The target is a bacterial cold shock domain-containing protein. Its site combines aromatic side chains on β-strands, a short helix and the neighbouring loops, and the binder is an antibody Fv. Nothing here comes from a binding experiment: structures and outcomes alike are computed.

Target sequence: MATSTIRTRGVVKWYDPRKGYGFITRQGAPQVFLHYSKLKSDFVPDIKAGDEVEFLCEQTGKGPVAHNVKLIHH

Starting design: VH: QVQLVQSGAEVKKPGSSVKVSCKASGYIFTSARISWVRQAPGQGLEWIGGIFTNSGAANYNAKFQGRVTITVDKSTTTAYMELSSLRSEDTAVYFCARQRLDDDDNGADVWGQGTTVTVSS VL: DIQMTQSPSSLSASVGDRVTITCKASQSVLDFLAWYQQKPGKAPKFLIYADGYRGSGVPDRFSGSGSGTDFTLTISSLQPEDFATYFCQQTFSTFSTFGQGTKLEIK

The predicted pose of the binder on its target:
């Protein structure tokens, strides 16, 4: 089963750099699991709560998981 | 080809510091993490810490009590690990390893040759 | 910290045997677990992920499975070059940890 090809946006709810994971919130959709291995290392590995991100979403049996996560610059 | 080449063996006295280098080649240096792992004689592998090479953010094993500093120089694609206040139990082979990122499989897929550090009074 | 416990710590086996080494995590690491092979005097070599993805040049007699807290490495038919020490590593946390190792010796 393939990860979605459509990039979506969300806001980091929390991220714990010691644990290496957190969650992304989306308006009107379930929160998305965020793991440090899914961050694009060529932009910002210091992701934090409140950051706006874009990502590919994979639906799994344990809920949605983010892939190819990028920080959105304004 | 992906390669990590480490600096040569070191003999140190207790209380001094050692700085080991790890020169990376054959891949985009900022696309991966560099981890440091040591192995005392006859013992297993012990994770020391790792660094996200683009940002310079580092994480450390608390066992070292702030004695370790991991840094990178992007211009030379080299990572460094400095261990201070050396003790005899720090005698080990020190390895650097590339940890892949932005991948479901994020293990250490390439290892340096190792650097022997001997701490003797 | 996530503790990784390997079983057994050592074992003896003969060429052609099927061997299973286990790794247990103190909390779920999902499927973020890697296996390494190390021969004396050498750097560790990446072997296989828990999802079964083998490193370059790793023979298909090596298989990895498991998720959550319980993981296995299986060697379906031991060859002389497989006598080595095997380590698991969780890569779920940014503060990674290794199992204590399993030494596989010739009987």
């Amino acid at each position: 089963m393939a990860t979605s090809t459509i990039r979506t946006r969300g806001v980091v709810k929390w991220y714990d750099p010691r644990k290496g994971y957190g969650f992304i919130t989306r308006q009107g959709a379930p929160q998305v699991f965020l793991h440090y291995s899914k961050l694009k290392s060529d932009f910002v590995p210091d992701i934090k709560a409140g950051d706006e991100v874009e990502f590919l979403c994979e639906q799994t049996g344990k809920g949605p998981v983010a892939h190819n996560v990028k920080l959105i610059h304004h | 080809q992906v390669q990590l080449v480490q600096s040569g063996a070191e003999v140190k006295k207790p209380g001094s510091s050692v700085k080991v280098s790890c020169k990376a080649s054959g891949y985009i240096f900022t696309s991966a993490r560099i981890s440091w792992v040591r192995q005392a004689p006859g013992q297993g592998l012990e994770w020391i810490g790792g660094i996200f090479t683009n940002s310079g953010a580092a994480n450390y094993n608390a066992k070292f009590q702030g004695r370790v500093t991991i840094t990178v120089d992007k211009s030379t694609t080299t990572a460094y690990m400095e261990l201070s206040s050396l003790r005899s139990e720090d005698t080990a082979v020190y390895f650097c390893a590339r940890q892949r990122l932005d991948d479901d499989d994020n293990g250490a897929d390439v290892w340096g040759q190792g650097t022997t550090v001997t701490v003797s009074s | 910290d996530i503790q990784m416990t390997q079983s057994p710590s050592s074992l003896s086996a003969s060429v052609g045997d099927r061997v299973t080494i286990t790794c247990k995590a103190s909390q779920s690491v999902l499927d973020f677990l890697a296996w390494y092979q190390q021969k004396p005097g050498k750097a560790p070599k990446f072997l296989i992920y828990a999802d079964g993805y083998r490193g370059s040049g790793v023979p298909d007699r090596f298989s990895g499975s498991g998720s959550g807290t319980d993981f296995t490495l299986t060697i379906s038919s031991l060859q002389p070059e497989d006598f080595a020490t095997y380590f698991c590593q969780q890569t779920f946390s940014t503060f990674s940890t290794f199992g204590q190792g399993t030494k596989l010796e010739i009987k």

Numbering runs sequentially along each chain, and binder residues are always marked heavy or light. On the target, the strands present Tyr21, Phe33 and His35, the helix spans Tyr36 to Lys38, and one loop carries Pro17 to Lys19. The light chain initially covers the strands and that loop, while CDR-H3 meets the helix.

The first mutant is light F32S, which the model says weakens the interface. Light Phe32, in CDR-L1, rests against target His35, whereas the serine variant has no reliable bound arrangement. A small polar group probably cannot replace the ring's broad surface. The starting design remains the running best.

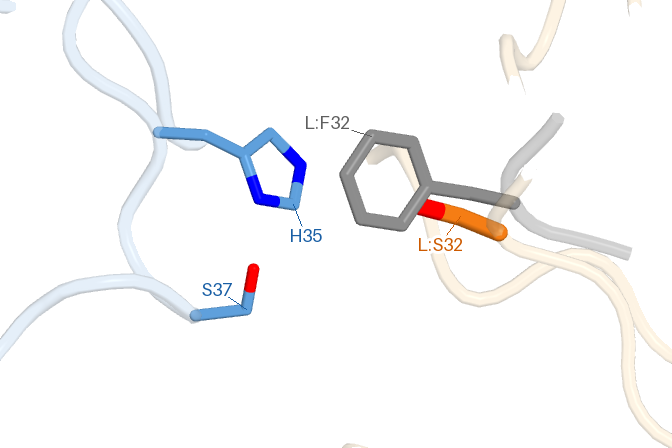
Light F32S near target His35 and Ser37, with the old side chain gray, the new one orange and target residues blue. Each close-up shows one of several predicted models, with close polar atoms joined by dashes; the text counts only contacts that most of the models share.

In predicted binding, light S93L is a large improvement over the running best. This CDR-L3 serine hydrogen-bonds to the backbone of target Arg18; leucine instead lies against target Lys19. Next door, light Thr94 trades a bond to the target's Pro17 backbone for a backbone pairing with its Lys19. Lysine has a long hydrocarbon stem, which plausibly suits a nonpolar partner. The change is carried forward.

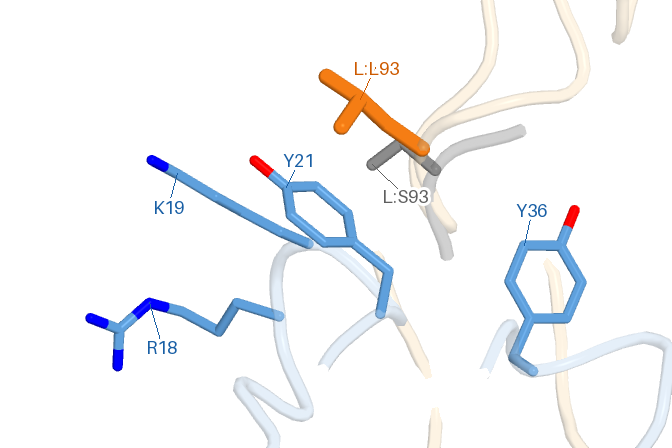
Light S93L with target Arg18, Lys19, Tyr21 and Tyr36.

With light F32Y, the modelled interface is likely equal to that of the running best. Tyrosine keeps a ring against target His35 and adds a hydrogen bond to it. Neither this bond nor extra contacts elsewhere bring a clear gain, suggesting that the ring matters most. Phenylalanine stays.

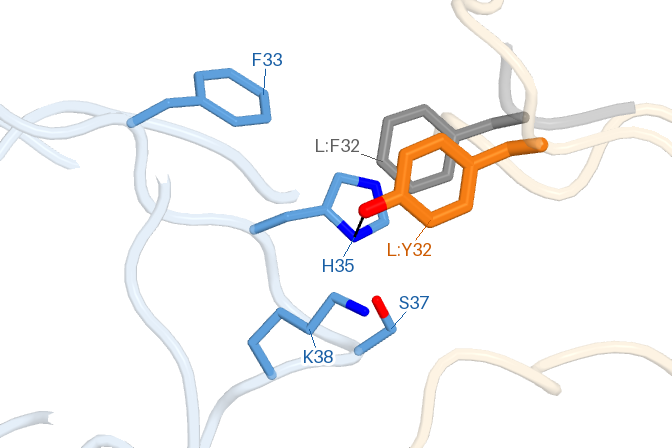
Light F32Y with target Phe33, His35, Ser37 and Lys38.

For heavy N106D, we'd expect binding on par with the running best's. The CDR-H3 asparagine hydrogen-bonds to target Tyr36 and leans on target Ser37, while aspartate directs both interactions to the serine. These similarly sized side chains appear interchangeable, and the change is not kept.

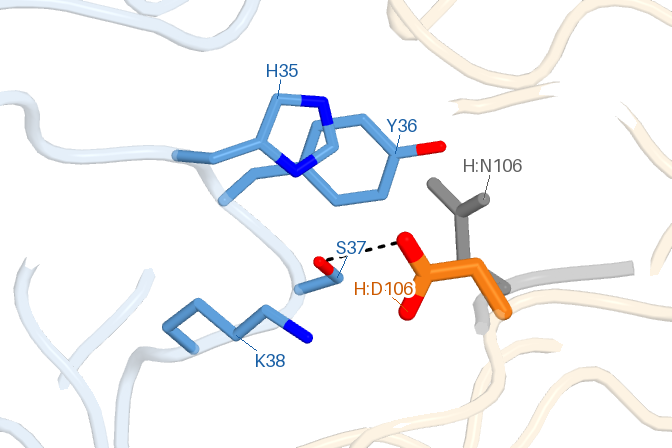
Heavy N106D with target His35, Tyr36, Ser37 and Lys38.

Heavy R33E together with light F32M greatly weakens the interface, according to the model. Beforehand, heavy Arg33 in CDR-H1 only grazes target Tyr36, and light Phe32 contacts target His35. Afterward, the antibody cannot be placed with confidence. The charge reversal, the lost ring or both could be responsible, and both changes are dropped.

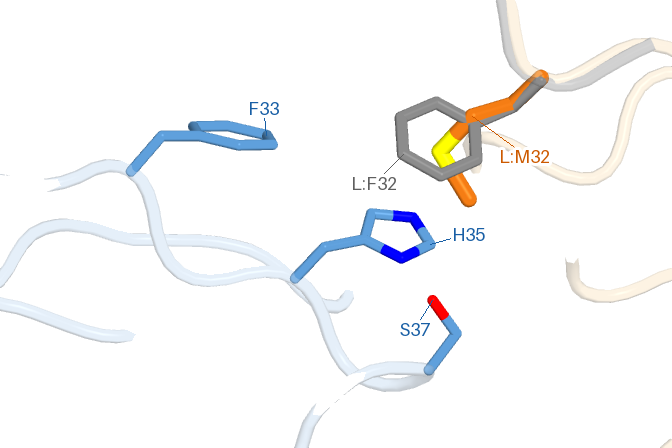
Light F32M laid onto the earlier design's pose, with target Phe33, His35 and Ser37.

Heavy D102Q is predicted to be neither a gain nor a loss. The CDR-H3 aspartate pairs its backbone with that of target Ser37 and rests on target Lys40, whereas glutamine merely brushes the serine. The contacts do not explain why this costs so little. The running best is unchanged.

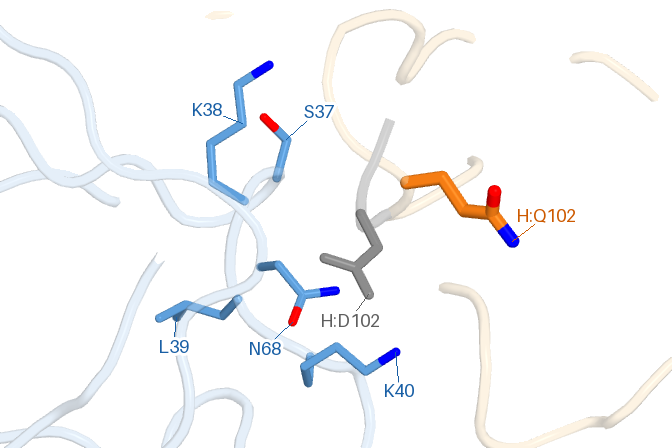
Heavy D102Q with target Ser37 through Lys40 and Asn68.

With heavy D102G and light L30I, the computed interface is likely better than the running best's. Glycine gives up target Lys40 but keeps the backbone bond to target Ser37, and in CDR-L1 isoleucine meets target Phe33 as leucine did. Heavy Asn106 loses its bond to target Tyr36. Glycine's flexibility or isoleucine's branching may improve the fit, but neither change is tested alone. Both are carried forward.

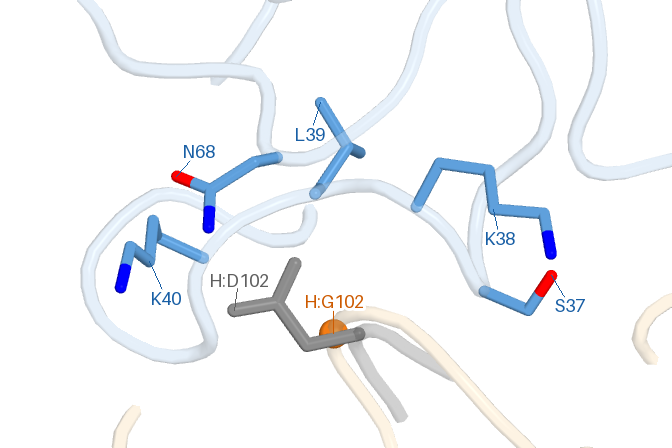
Heavy D102G with target Ser37 through Lys40 and Asn68.

For light T91Y, expected binding is about the same as the running best's. The backbone hydrogen bond at this CDR-L3 position moves from target Tyr36 to target His35, which the new ring also touches. The antibody shifts, gaining heavy-chain contacts with target Arg18, Tyr36 and Asp42 while losing packing on target Tyr21, Phe33 and Ser37. These effects seem to cancel, and threonine stays.

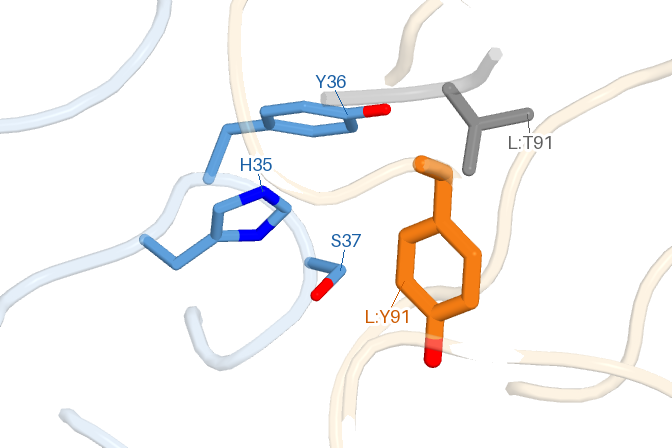
Light T91Y with target His35, Tyr36 and Ser37.

The model says light T94L leaves the interface about as strong as before. Threonine's hydrogen bond to the target Arg18 backbone goes, as does light Phe95's contact with that arginine. Leucine preserves the backbone pairing with target Lys19 and the contact with target Tyr36, and adds packing on target Lys19 and Gly20. Nonpolar contact apparently offsets the losses. The change is not adopted.

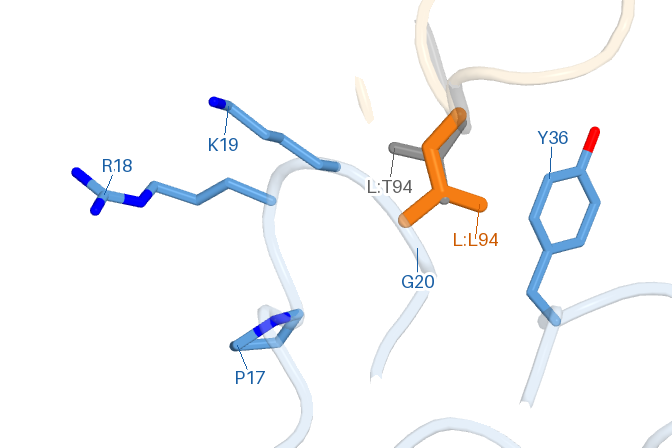
Light T94L with target Pro17 through Gly20 and Tyr36.

In predicted binding, heavy R33W is a large step backward. Arginine hardly reaches target Tyr36, and tryptophan finds no lasting contact at all. Nearby, heavy Gln99 loses its bond to that tyrosine, although heavy Gly102 and Asn106 gain bonds to the target. The contacts leave so large a drop unexplained; the bulky ring may disturb the antibody's own loops. Arginine stays.

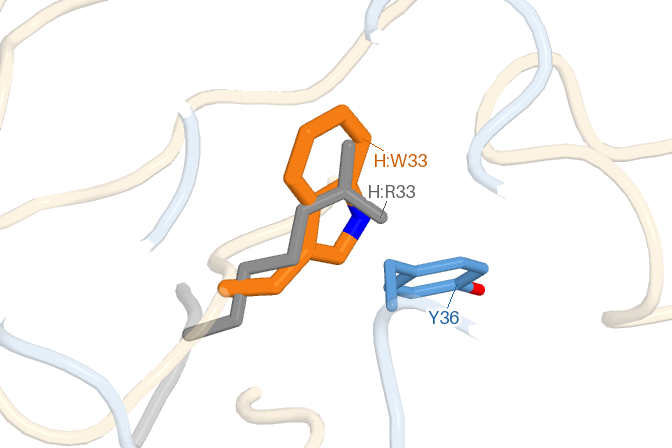
Heavy R33W with target Tyr36.

Heavy N106G gives a modelled interface likely better than that of the running best. Asparagine lies against target Ser37, whereas glycine only skims it and target Tyr36. Elsewhere in CDR-H3, heavy Gly102 gains backbone pairings with target Leu39 and Asn68, and heavy Asp103 bonds to target His67, though heavy Gln99 releases target Tyr36. Removing the side chain may let the loop settle in a way that asparagine and aspartate do not. The change is kept.

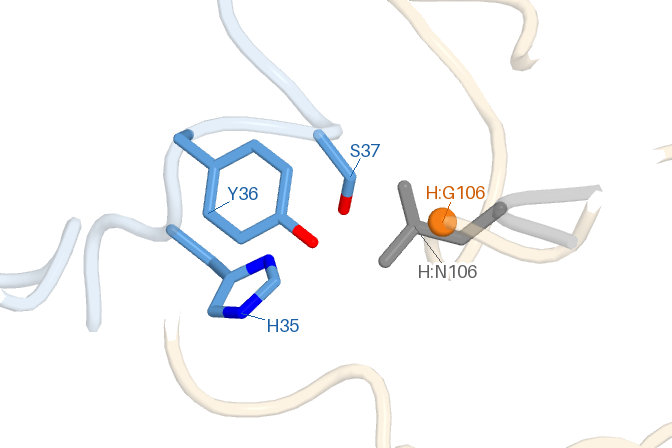
Heavy N106G with target His35, Tyr36 and Ser37.

For heavy D104Q, we'd expect binding to match the running best's. Either residue at this CDR-H3 position makes backbone hydrogen bonds with target Ser37 and Lys38, so the charge seems dispensable. Neighbouring residues lose contacts with target Leu39 and His67 at no evident cost. Aspartate is retained.

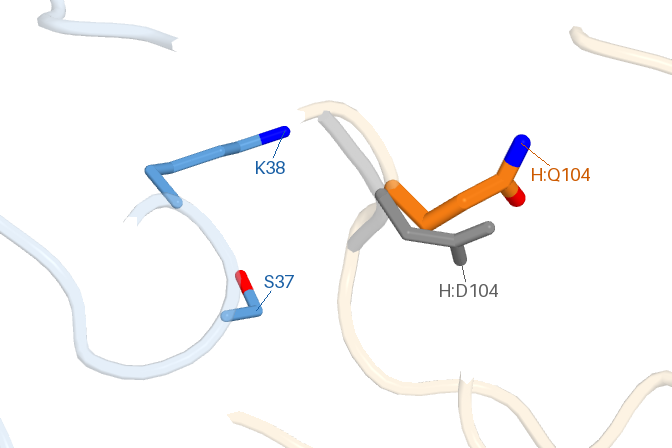
Heavy D104Q with target Ser37 and Lys38.

The model finds that heavy S55V with heavy N59Y weakens the interface. Both original CDR-H2 residues scarcely touch the target. Valine now meets target Pro45, while tyrosine lies against target Pro17 and Arg18 and bonds to the proline's backbone. Heavy Arg33 also engages target Tyr36. The added contacts do not account for the decline, a reminder that more contact need not mean a better design. Neither change is kept.

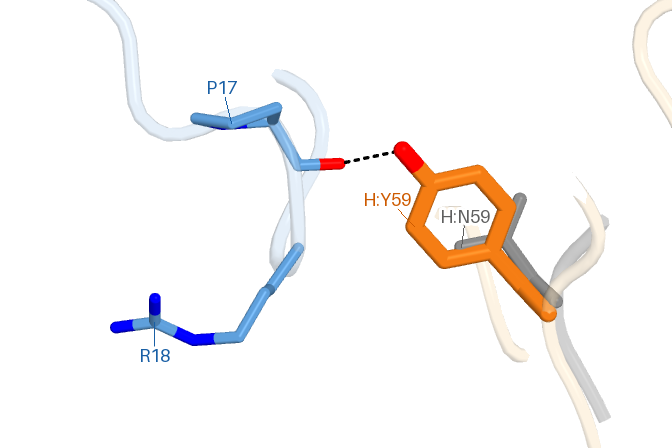
Heavy N59Y with target Pro17 and Arg18.

Light I30L with light T91Y is a large step backward in computed binding. In the running best, light Ile30 touches target Phe33, and light Thr91 makes backbone hydrogen bonds with target His35 and Tyr36. The mutant has no dependable placement. Each new residue is tolerated in an earlier design, so the trouble may lie in their combination or in the altered CDR-H3. Both are set aside.

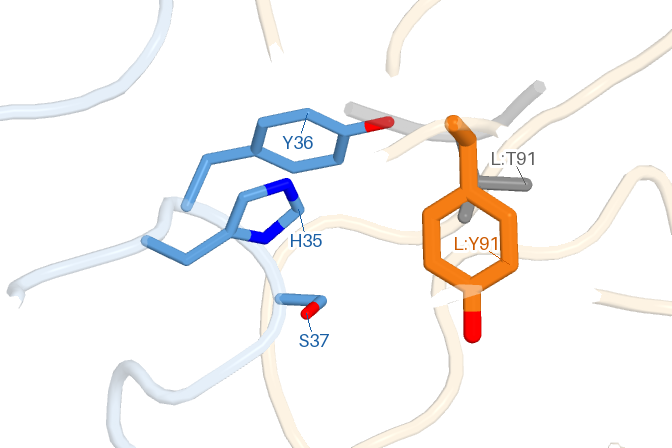
Light T91Y, from the double mutant, with target His35, Tyr36 and Ser37.

With heavy L101F and light F32L, the predicted interface is likely far worse than the running best's. In CDR-H3, phenylalanine keeps leucine's contacts with target Ser37 and Ser41 and adds target Val44. Light Leu32 holds target His35 but loses target Phe33 and Lys38. CDR-H3 also lets go of target His67 and Asn68. Harm from removing the light-chain ring would fit the other mutants there, but the heavy change may contribute. Neither is adopted.

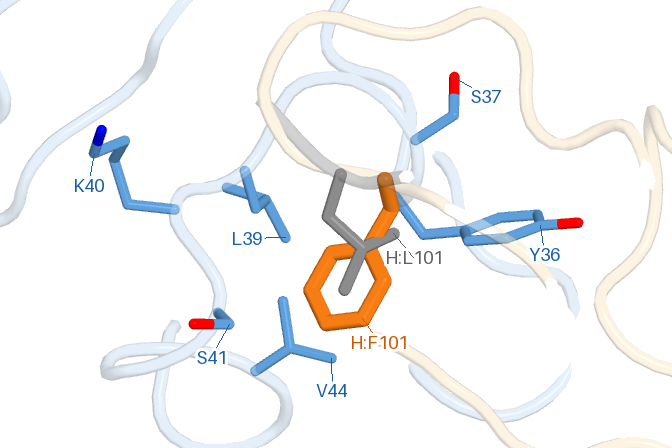
Heavy L101F with target Tyr36, Ser37, Leu39, Lys40, Ser41 and Val44.

The overall best carries light S93L, light L30I, heavy D102G and heavy N106G. Its interface is confidently modelled, and it is predicted to bind far better than the start.

Final design: VH: QVQLVQSGAEVKKPGSSVKVSCKASGYIFTSARISWVRQAPGQGLEWIGGIFTNSGAANYNAKFQGRVTITVDKSTTTAYMELSSLRSEDTAVYFCARQRLGDDDGGADVWGQGTTVTVSS VL: DIQMTQSPSSLSASVGDRVTITCKASQSVIDFLAWYQQKPGKAPKFLIYADGYRGSGVPDRFSGSGSGTDFTLTISSLQPEDFATYFCQQTFLTFSTFGQGTKLEIK

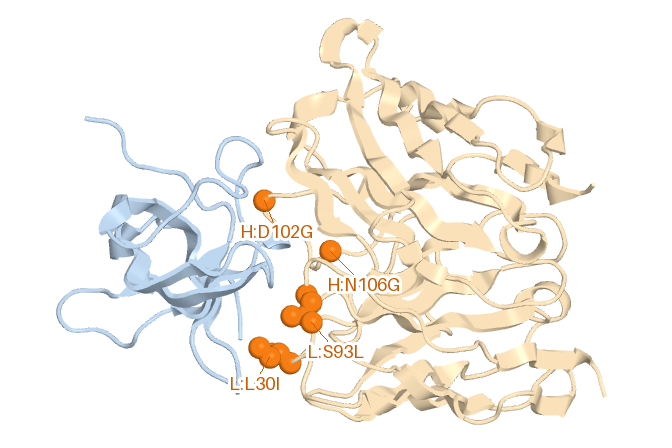
The final complex, with the target pale blue, the binder pale orange and side chains that differ from the start as orange spheres.

Against this target, the predictions favor a light chain that covers Tyr21, Phe33 and His35 with aromatic and nonpolar groups: phenylalanine or tyrosine at light 32, alongside light Phe92 and Ile30. They favor leucine at light 93 against target Lys19, with threonine or leucine at light 94 pairing with that lysine's backbone. In CDR-H3 they favor backbone hydrogen bonds around the target helix, with glycine at heavy 106 and possibly at heavy 102, while heavy Asp103 meets target His67 and heavy Asp105 forms a salt bridge with target Lys38. They argue against losing the ring at light 32, placing tryptophan at heavy 33, enlarging heavy 55 and 59 together, and combining light Leu30 with light Tyr91.